# Side-chain changes in a minibinder against holo-[acyl-carrier-protein] synthase

An arginine projected from a helix of the target, holo-[acyl-carrier-protein] synthase from Pseudomonadota, offering both a charged tip and a hydrocarbon stem beside a patch of phenylalanines.

Target sequence: MIVGIGTDIASIPRIEAAWKRTGDRFARRILTDAEYAVFEQRSFSPAYLATRFAAKEAASKAFGTGIGKVSFQEMEITNLESGAPVMTFSGAAEVLQMEKGIQHIHISLSDEKEFAQAFVIFES

Starting binder, 92 residues: SPELEEEFLDMGFEVVIMALMSGVPRSEKLRAARRFWRVLKENVGKVESLKSLKRLAGVVKFLKDKFPELAEQFQELIEILERRIRENERNQ

Predicted structure:
Amino acid sequence: MIVGIGTDIASIPRIEAAWKRTGDRFARRILTDAEYAVFEQRSFSPAYLATRFAAKEAASKAFGTGIGKVSFQEMEITNLESGAPVMTFSGAAEVLQMEKGIQHIHISLSDEKEFAQAFVIFES
Amino acid sequence: SPELEEEFLDMGFEVVIMALMSGVPRSEKLRAARRFWRVLKENVGKVESLKSLKRLAGVVKFLKDKFPELAEQFQELIEILERRIRENERNQ
Repeated sequence: MIVGIGTDIASIPRIEAAWKRTGDRFARRILTDAEYAVFEQRSFSPAYLATRFAAKEAASKAFGTGIGKVSFQEMEITNLESGAPVMTFSGAAEVLQMEKGIQHIHISLSDEKEFAQAFVIFES
Repeated sequence: SPELEEEFLDMGFEVVIMALMSGVPRSEKLRAARRFWRVLKENVGKVESLKSLKRLAGVVKFLKDKFPELAEQFQELIEILERRIRENERNQ
């Protein structure tokens, strides 16, 4: 049973402008340490940063709890060998996942020129 | 102190992220931006490091662009921060 759906579209130029104007602390507020290491390996790709921002905002929408209930640091996106993205939760986000009976998290990430898009489905 | 400068930077970055979130009401974003402006205005004299001054200037310039309702307030802070940056650079 689907118990949550969220989507988000982020402007890559706006994310890049925020990052360049405010520095690495902006990216580190969005990315986990593991994700930041990938960000570096990808030559600080603005598209990478924007897709993770969009994914984490989409996940927050799928929880349906509004802003501030979960932190972006409590969400982590990794990739399987196939390249398929996988999202996992920790901390308060993990507690909420358990409370809502979420057993499977499905995500899809896409970027094209100016936009990064994320789609998140929570399944019981 | 370095700890205090980190606190101001953390507050500023939280507002930058909030400003970019599509799920946050505009009124909540504006309230957060106004609170950050007030806190920084009262405490800008305590920021000593050139690195922190430059980072805060970047944050405030970004927020000025996002919140035209506070443009005069943020412009005043930018001028203070940039004066402090010039003074710091002359002392190097």

That arginine, R25, lay between target R21 and R29. The binder faced this surface with helices 1 and 3, while the loop after helix 1 reached target E57. All structures were predicted, and each effect reflects a computed assessment of the interface rather than a measurement. Each variant was compared with the parent sequence, the best design up to that point.

## E6Q and M21Q

Binder E6 in helix 1 formed a salt bridge with target R25, and loop residue M21 lay against target E57, I67 and F72. With both changed to glutamine, predicted binding went down. No reliable pose emerged, and the loss of charge could not be separated from the loss of hydrophobic character.

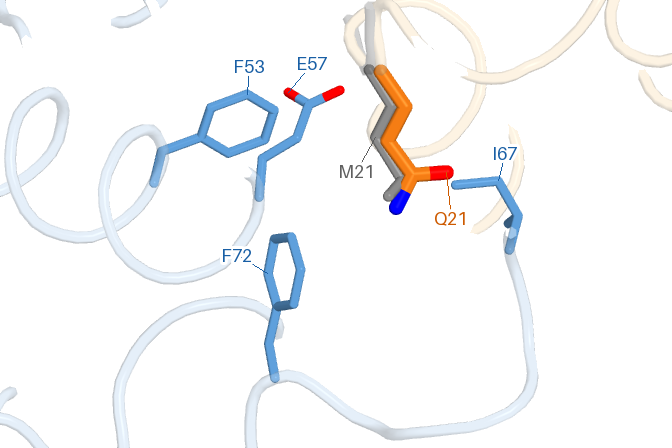
M21Q overlaid on the parent pose, with the old side chain gray, the new one orange and target F53, E57, I67 and F72 blue. These views use one predicted model apiece and draw its polar contacts as dashes; the description keeps to bonds found in a majority of the models.

## I17R

Binder I17 in helix 1 rested on target F26 and R29. The arginine variant was predicted to bind worse. Its placement was uncertain, but a positive charge probably suited neither the aromatic ring nor the neighboring arginine.

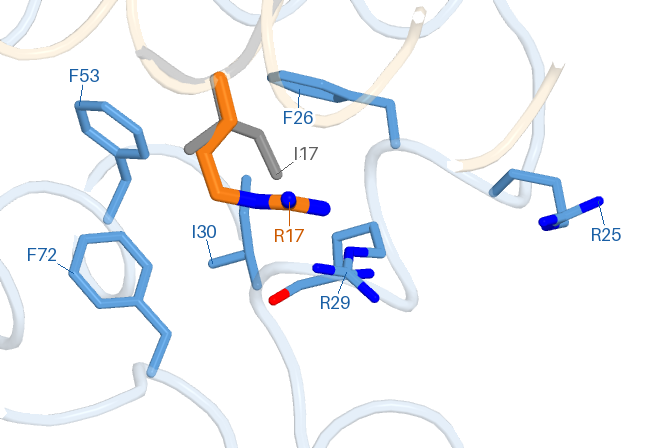
I17R overlaid on the parent pose near target F26, R29, I30 and F72.

## I17L

Leucine replaced the same isoleucine beside target F26 and R29. Modelled recognition continued about unaltered, and the parent sequence stayed. No dependable pose was available, though a similarly sized hydrocarbon plausibly served the same purpose.

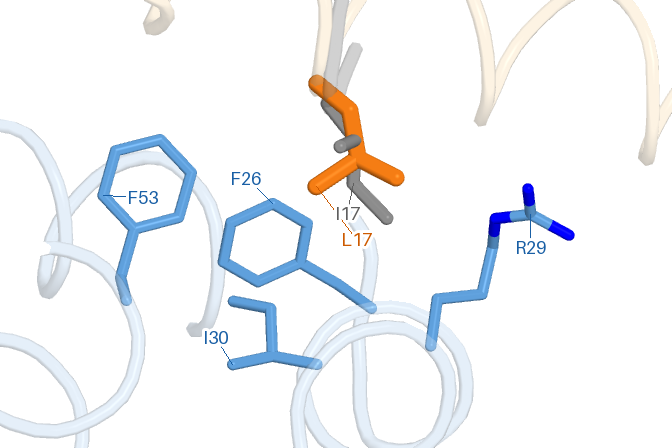
I17L with target F26, R29, I30 and F53.

## F13M

Binder F13 in helix 1 contacted target T22, R25 and F26. With methionine there, predicted binding rose sharply, and this variant became the parent sequence. M13 kept those partners and added target R29, while binder L9 settled against R25. A flexible chain probably fitted between the arginine stems better than a rigid ring.

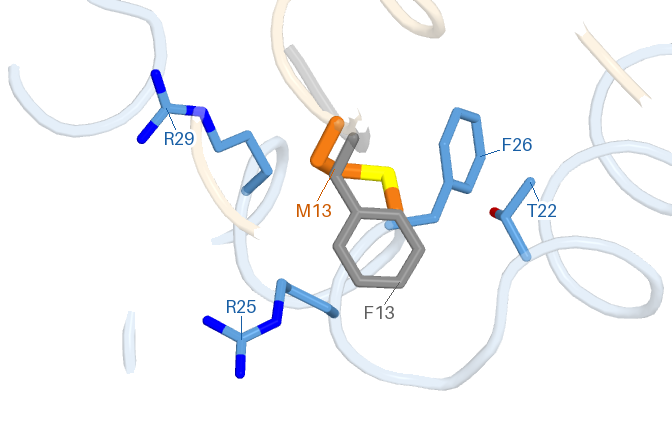
F13M with target T22, R25, F26 and R29.

## M21H

In the new parent sequence, binder M21 touched target F53, E57 and F72. The histidine variant was predicted to bind far worse. H21 hydrogen-bonded to target E57 and touched I67 but left both phenylalanines, and binder S22 lost its hydrogen bonds to E57. The polar ring may have disrupted the loop's anchorage.

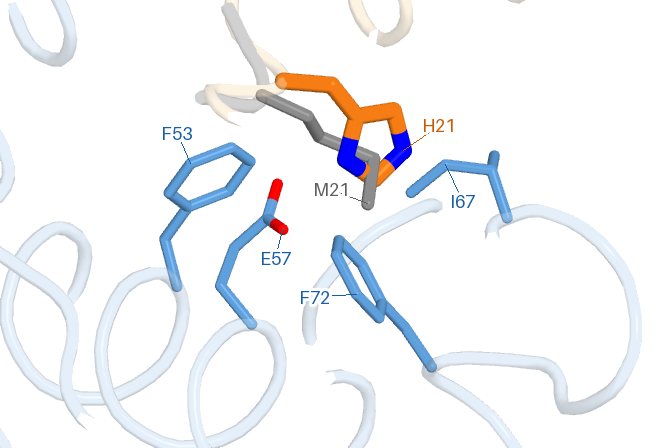
M21H with target F53, E57, I67 and F72.

## D10N and M21L

Binder D10 in helix 1 paired with target R25, while M21 met target F53, E57 and F72. Once both were changed, computed recognition deteriorated greatly. N10 made a hydrogen bond in place of the salt bridge, and L21 traded target F72 for I67. The missing charge, the branched shape or both could have been responsible.

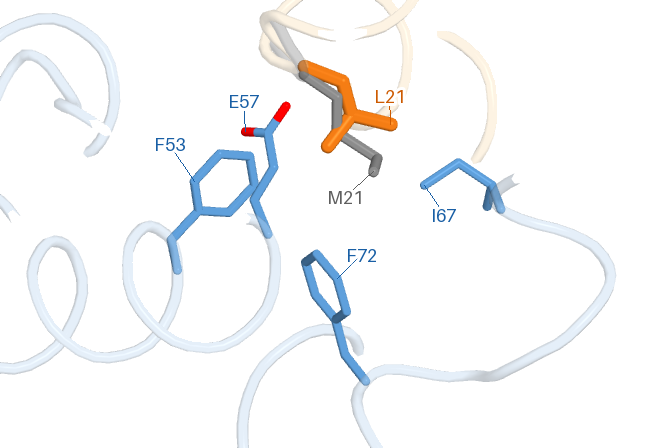
M21L with target F53, E57, I67 and F72.

## V16I

Binder V16 in helix 1 sat against target T22 and F26. With isoleucine in its place, predicted binding fell. I16 retained only F26, and binder F62 also lost touch with T22, suggesting that the extra carbon disturbed a snug fit.

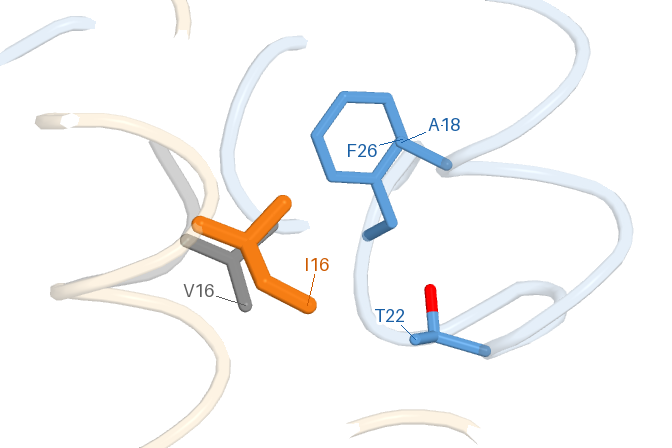
V16I with target A18, T22 and F26.

## R55E

Binder R55 in helix 3 held its positive charge close to target R25. The glutamate variant was predicted to bind better and was carried forward. E55 formed a salt bridge with R25, so the gain likely came from turning repulsion into attraction.

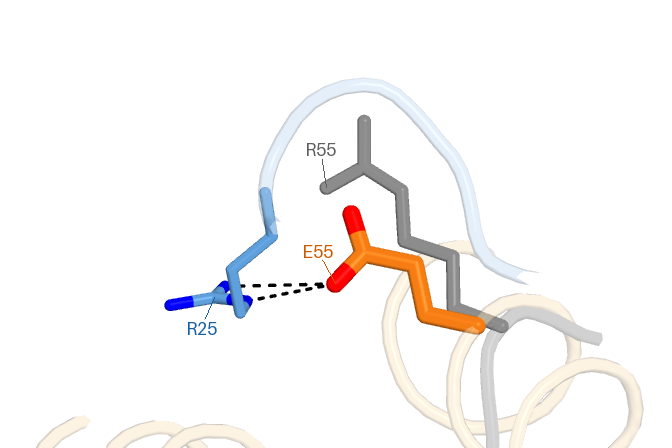
R55E with target R25.

## V59I

Binder V59 in helix 3 leaned on target T22. After the change to isoleucine, modelled recognition was much the same, and valine stayed. I59 still met T22, apparently with room for the extra carbon. Elsewhere, binder I17 gained target F72 and binder V24 lost target I67.

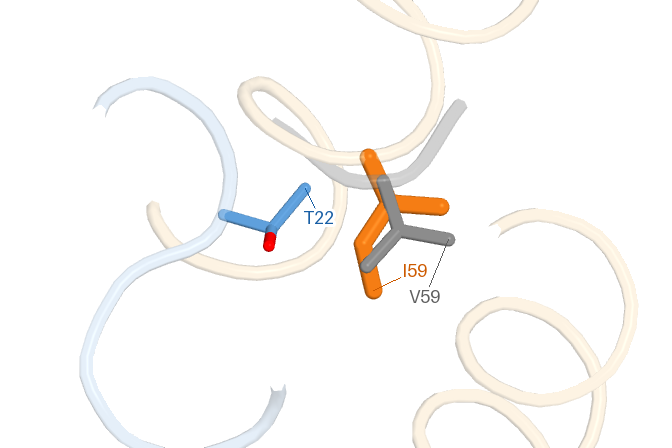
V59I with target T22.

## I17R and D65P

Binder I17 touched target F26 and R29, and D65 in helix 3 formed a salt bridge with target R21. With arginine and proline substituted, predicted binding dropped steeply. The pose was unreliable. I17R had already been unfavorable alone, and proline may have added harm by removing a charge and distorting the helix.

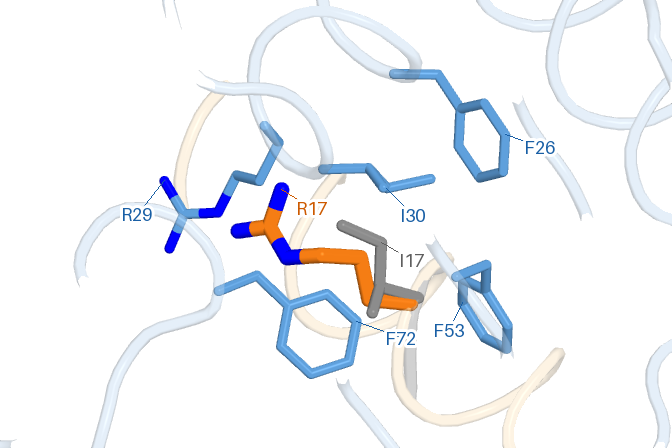
I17R overlaid on the parent pose beside target F26, R29, I30, F53 and F72.

## D65E

Binder D65, the partner of target R21, was lengthened to glutamate. This variant was expected to bind about equally and was not kept. The salt bridge survived, although a backbone hydrogen bond between binder K61 and target R21 disappeared. Either acid seemed able to reach the arginine.

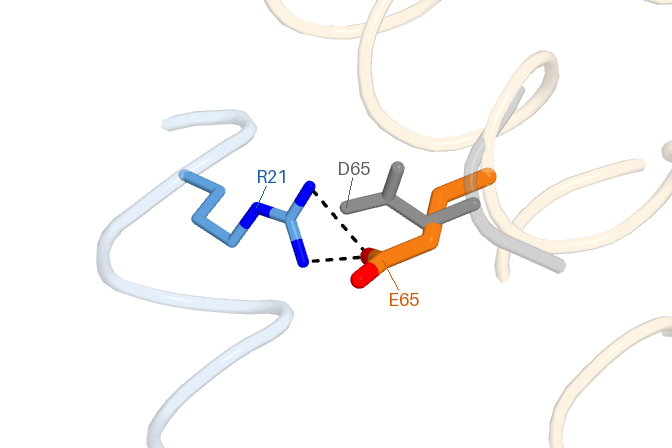
D65E with target R21.

## F8L

Binder F8 in helix 1 had no consistent contact with the target. With leucine there, computed recognition remained about level, leaving the parent sequence in place. L8 also stayed clear of the target, which probably explained the tolerance despite some shifts in packing elsewhere.

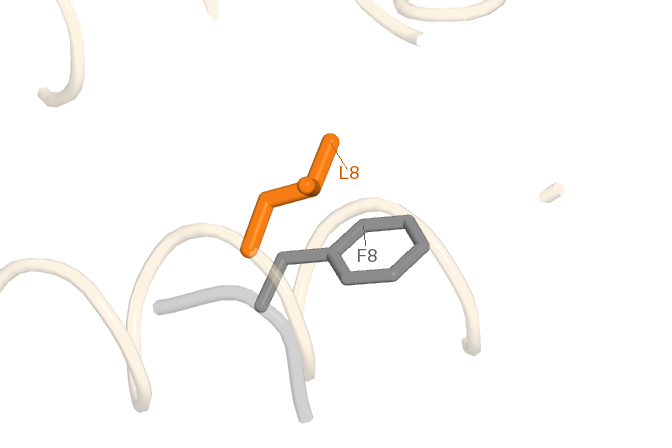
F8L, with no target residue near enough to draw.

## E6F and D65Y

Binder E6 and D65 formed salt bridges with target R25 and R21, respectively. When both became aromatic, predicted binding went far down. F6 only grazed R25, Y65 found no lasting partner, and binder D10 lost its bridge to R25 too. Lost charge pairing was the likely cause, though neither change was isolated.

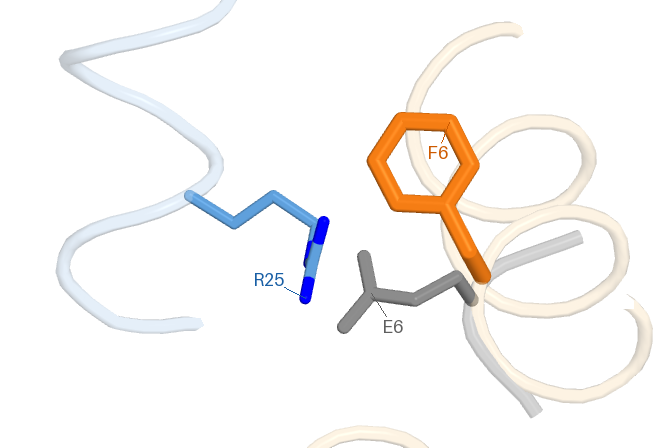
E6F with target R25.

## D10P

Binder D10 now bridged target R25 and R29. On its replacement by proline, modelled recognition deteriorated. P10 merely brushed R25. The cost probably reflected the missing salt bridges, perhaps together with strain in helix 1.

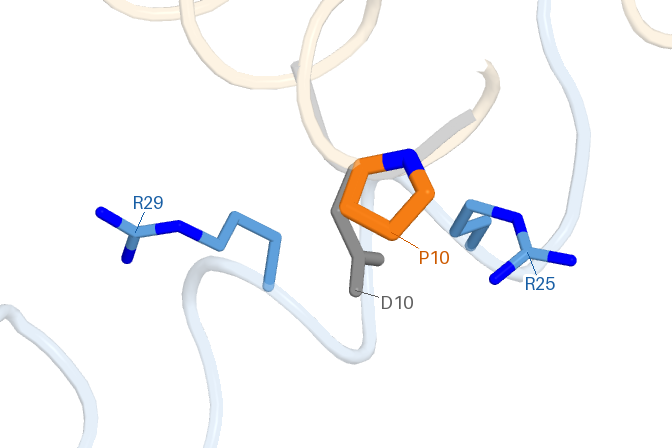
D10P with target R25 and R29.

## M13K

Binder M13 nestled against target R25, F26 and R29. The lysine variant was predicted to bind much worse. K13 touched only target T22, and binder E6 and L9 lost their hold on R25. Lysine is flexible like methionine, but its charge was probably repelled by the flanking arginines.

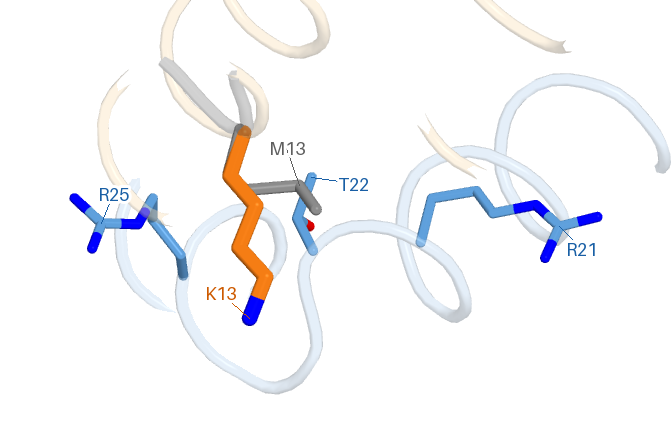
M13K, with the parent binder overlaid on the new pose, near target R21, T22 and R25.

## M21N

Binder M21 lay among target F53, E57, I67 and F72. With asparagine there, predicted binding declined. N21 kept only E57, forming a hydrogen bond while binder S22 lost its own bonds to that residue. As with histidine, the new polar contact seemed a poor exchange for hydrophobic packing.

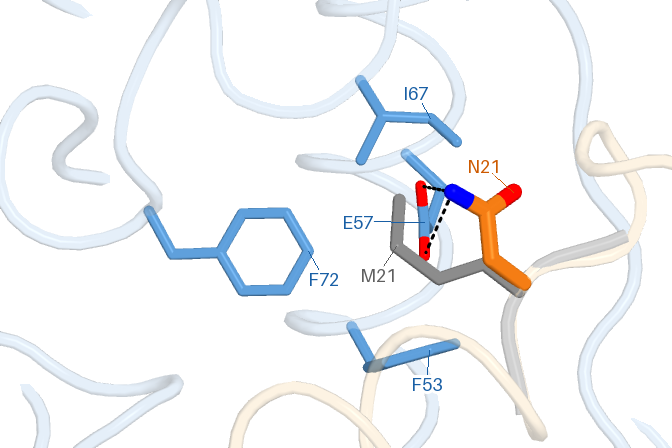
M21N with target F53, E57, I67 and F72.

## V59M and K66Q

In helix 3, binder V59 touched target T22, and K66 sat near the like charge of target R14. The double variant was predicted to bind better and became the parent sequence. M59 kept T22, while Q66 hydrogen-bonded to R14, which also gained a backbone hydrogen bond with binder A19. Binder M21 lost target F53 and F72. Relief of repulsion plausibly helped, but neither change could be credited alone.

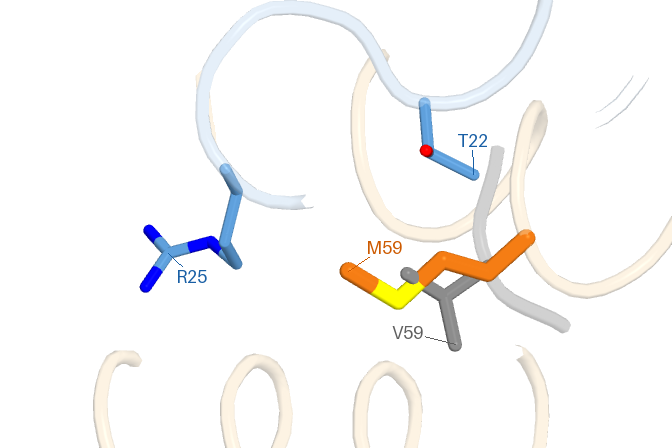
V59M with target T22 and R25.

## The resulting design and the target's preferences

The best design carried F13M, R55E, V59M and K66Q. It was predicted to bind far better than the start, with a confidently modelled interface.

Final sequence: SPELEEEFLDMGMEVVIMALMSGVPRSEKLRAARRFWRVLKENVGKVESLKSLKELAGMVKFLKDQFPELAEQFQELIEILERRIRENERNQ

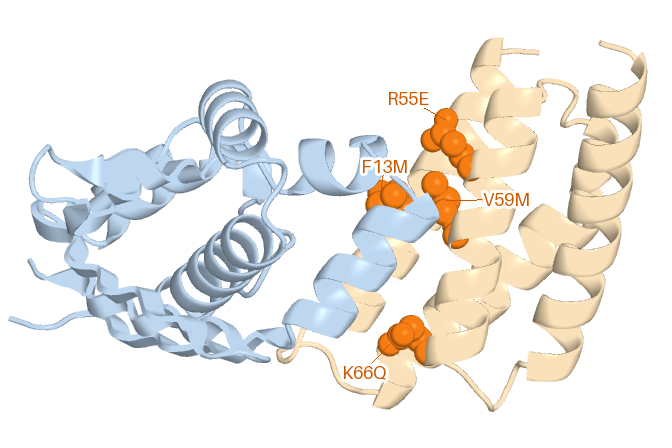
The final complex, with the target pale blue, the binder pale orange and side chains that differ from the start as orange spheres.

The predictions favored a hydrophobic face on helix 1, with binder M13, V16, I17 and L20 covering target F26. Position 13 preferred flexible, uncharged methionine, position 16 preferred valine to isoleucine, and position 17 tolerated leucine. In the loop, they favored keeping methionine at 21, beside binder S22 and its hydrogen bonds to target D8, E57 and K61.

Around this core, the predictions favored acids facing the target's arginines: binder E6, D10 and E55 for R25, D10 and E14 for R29, and either acid at 65 for R21. Neutral Q66 opposite target R14 fared well in combination with M59. They disfavored positive charges at 13, 17 and 55, polar residues at 21, and variants that exchanged the salt-bridging acids for proline or aromatic rings.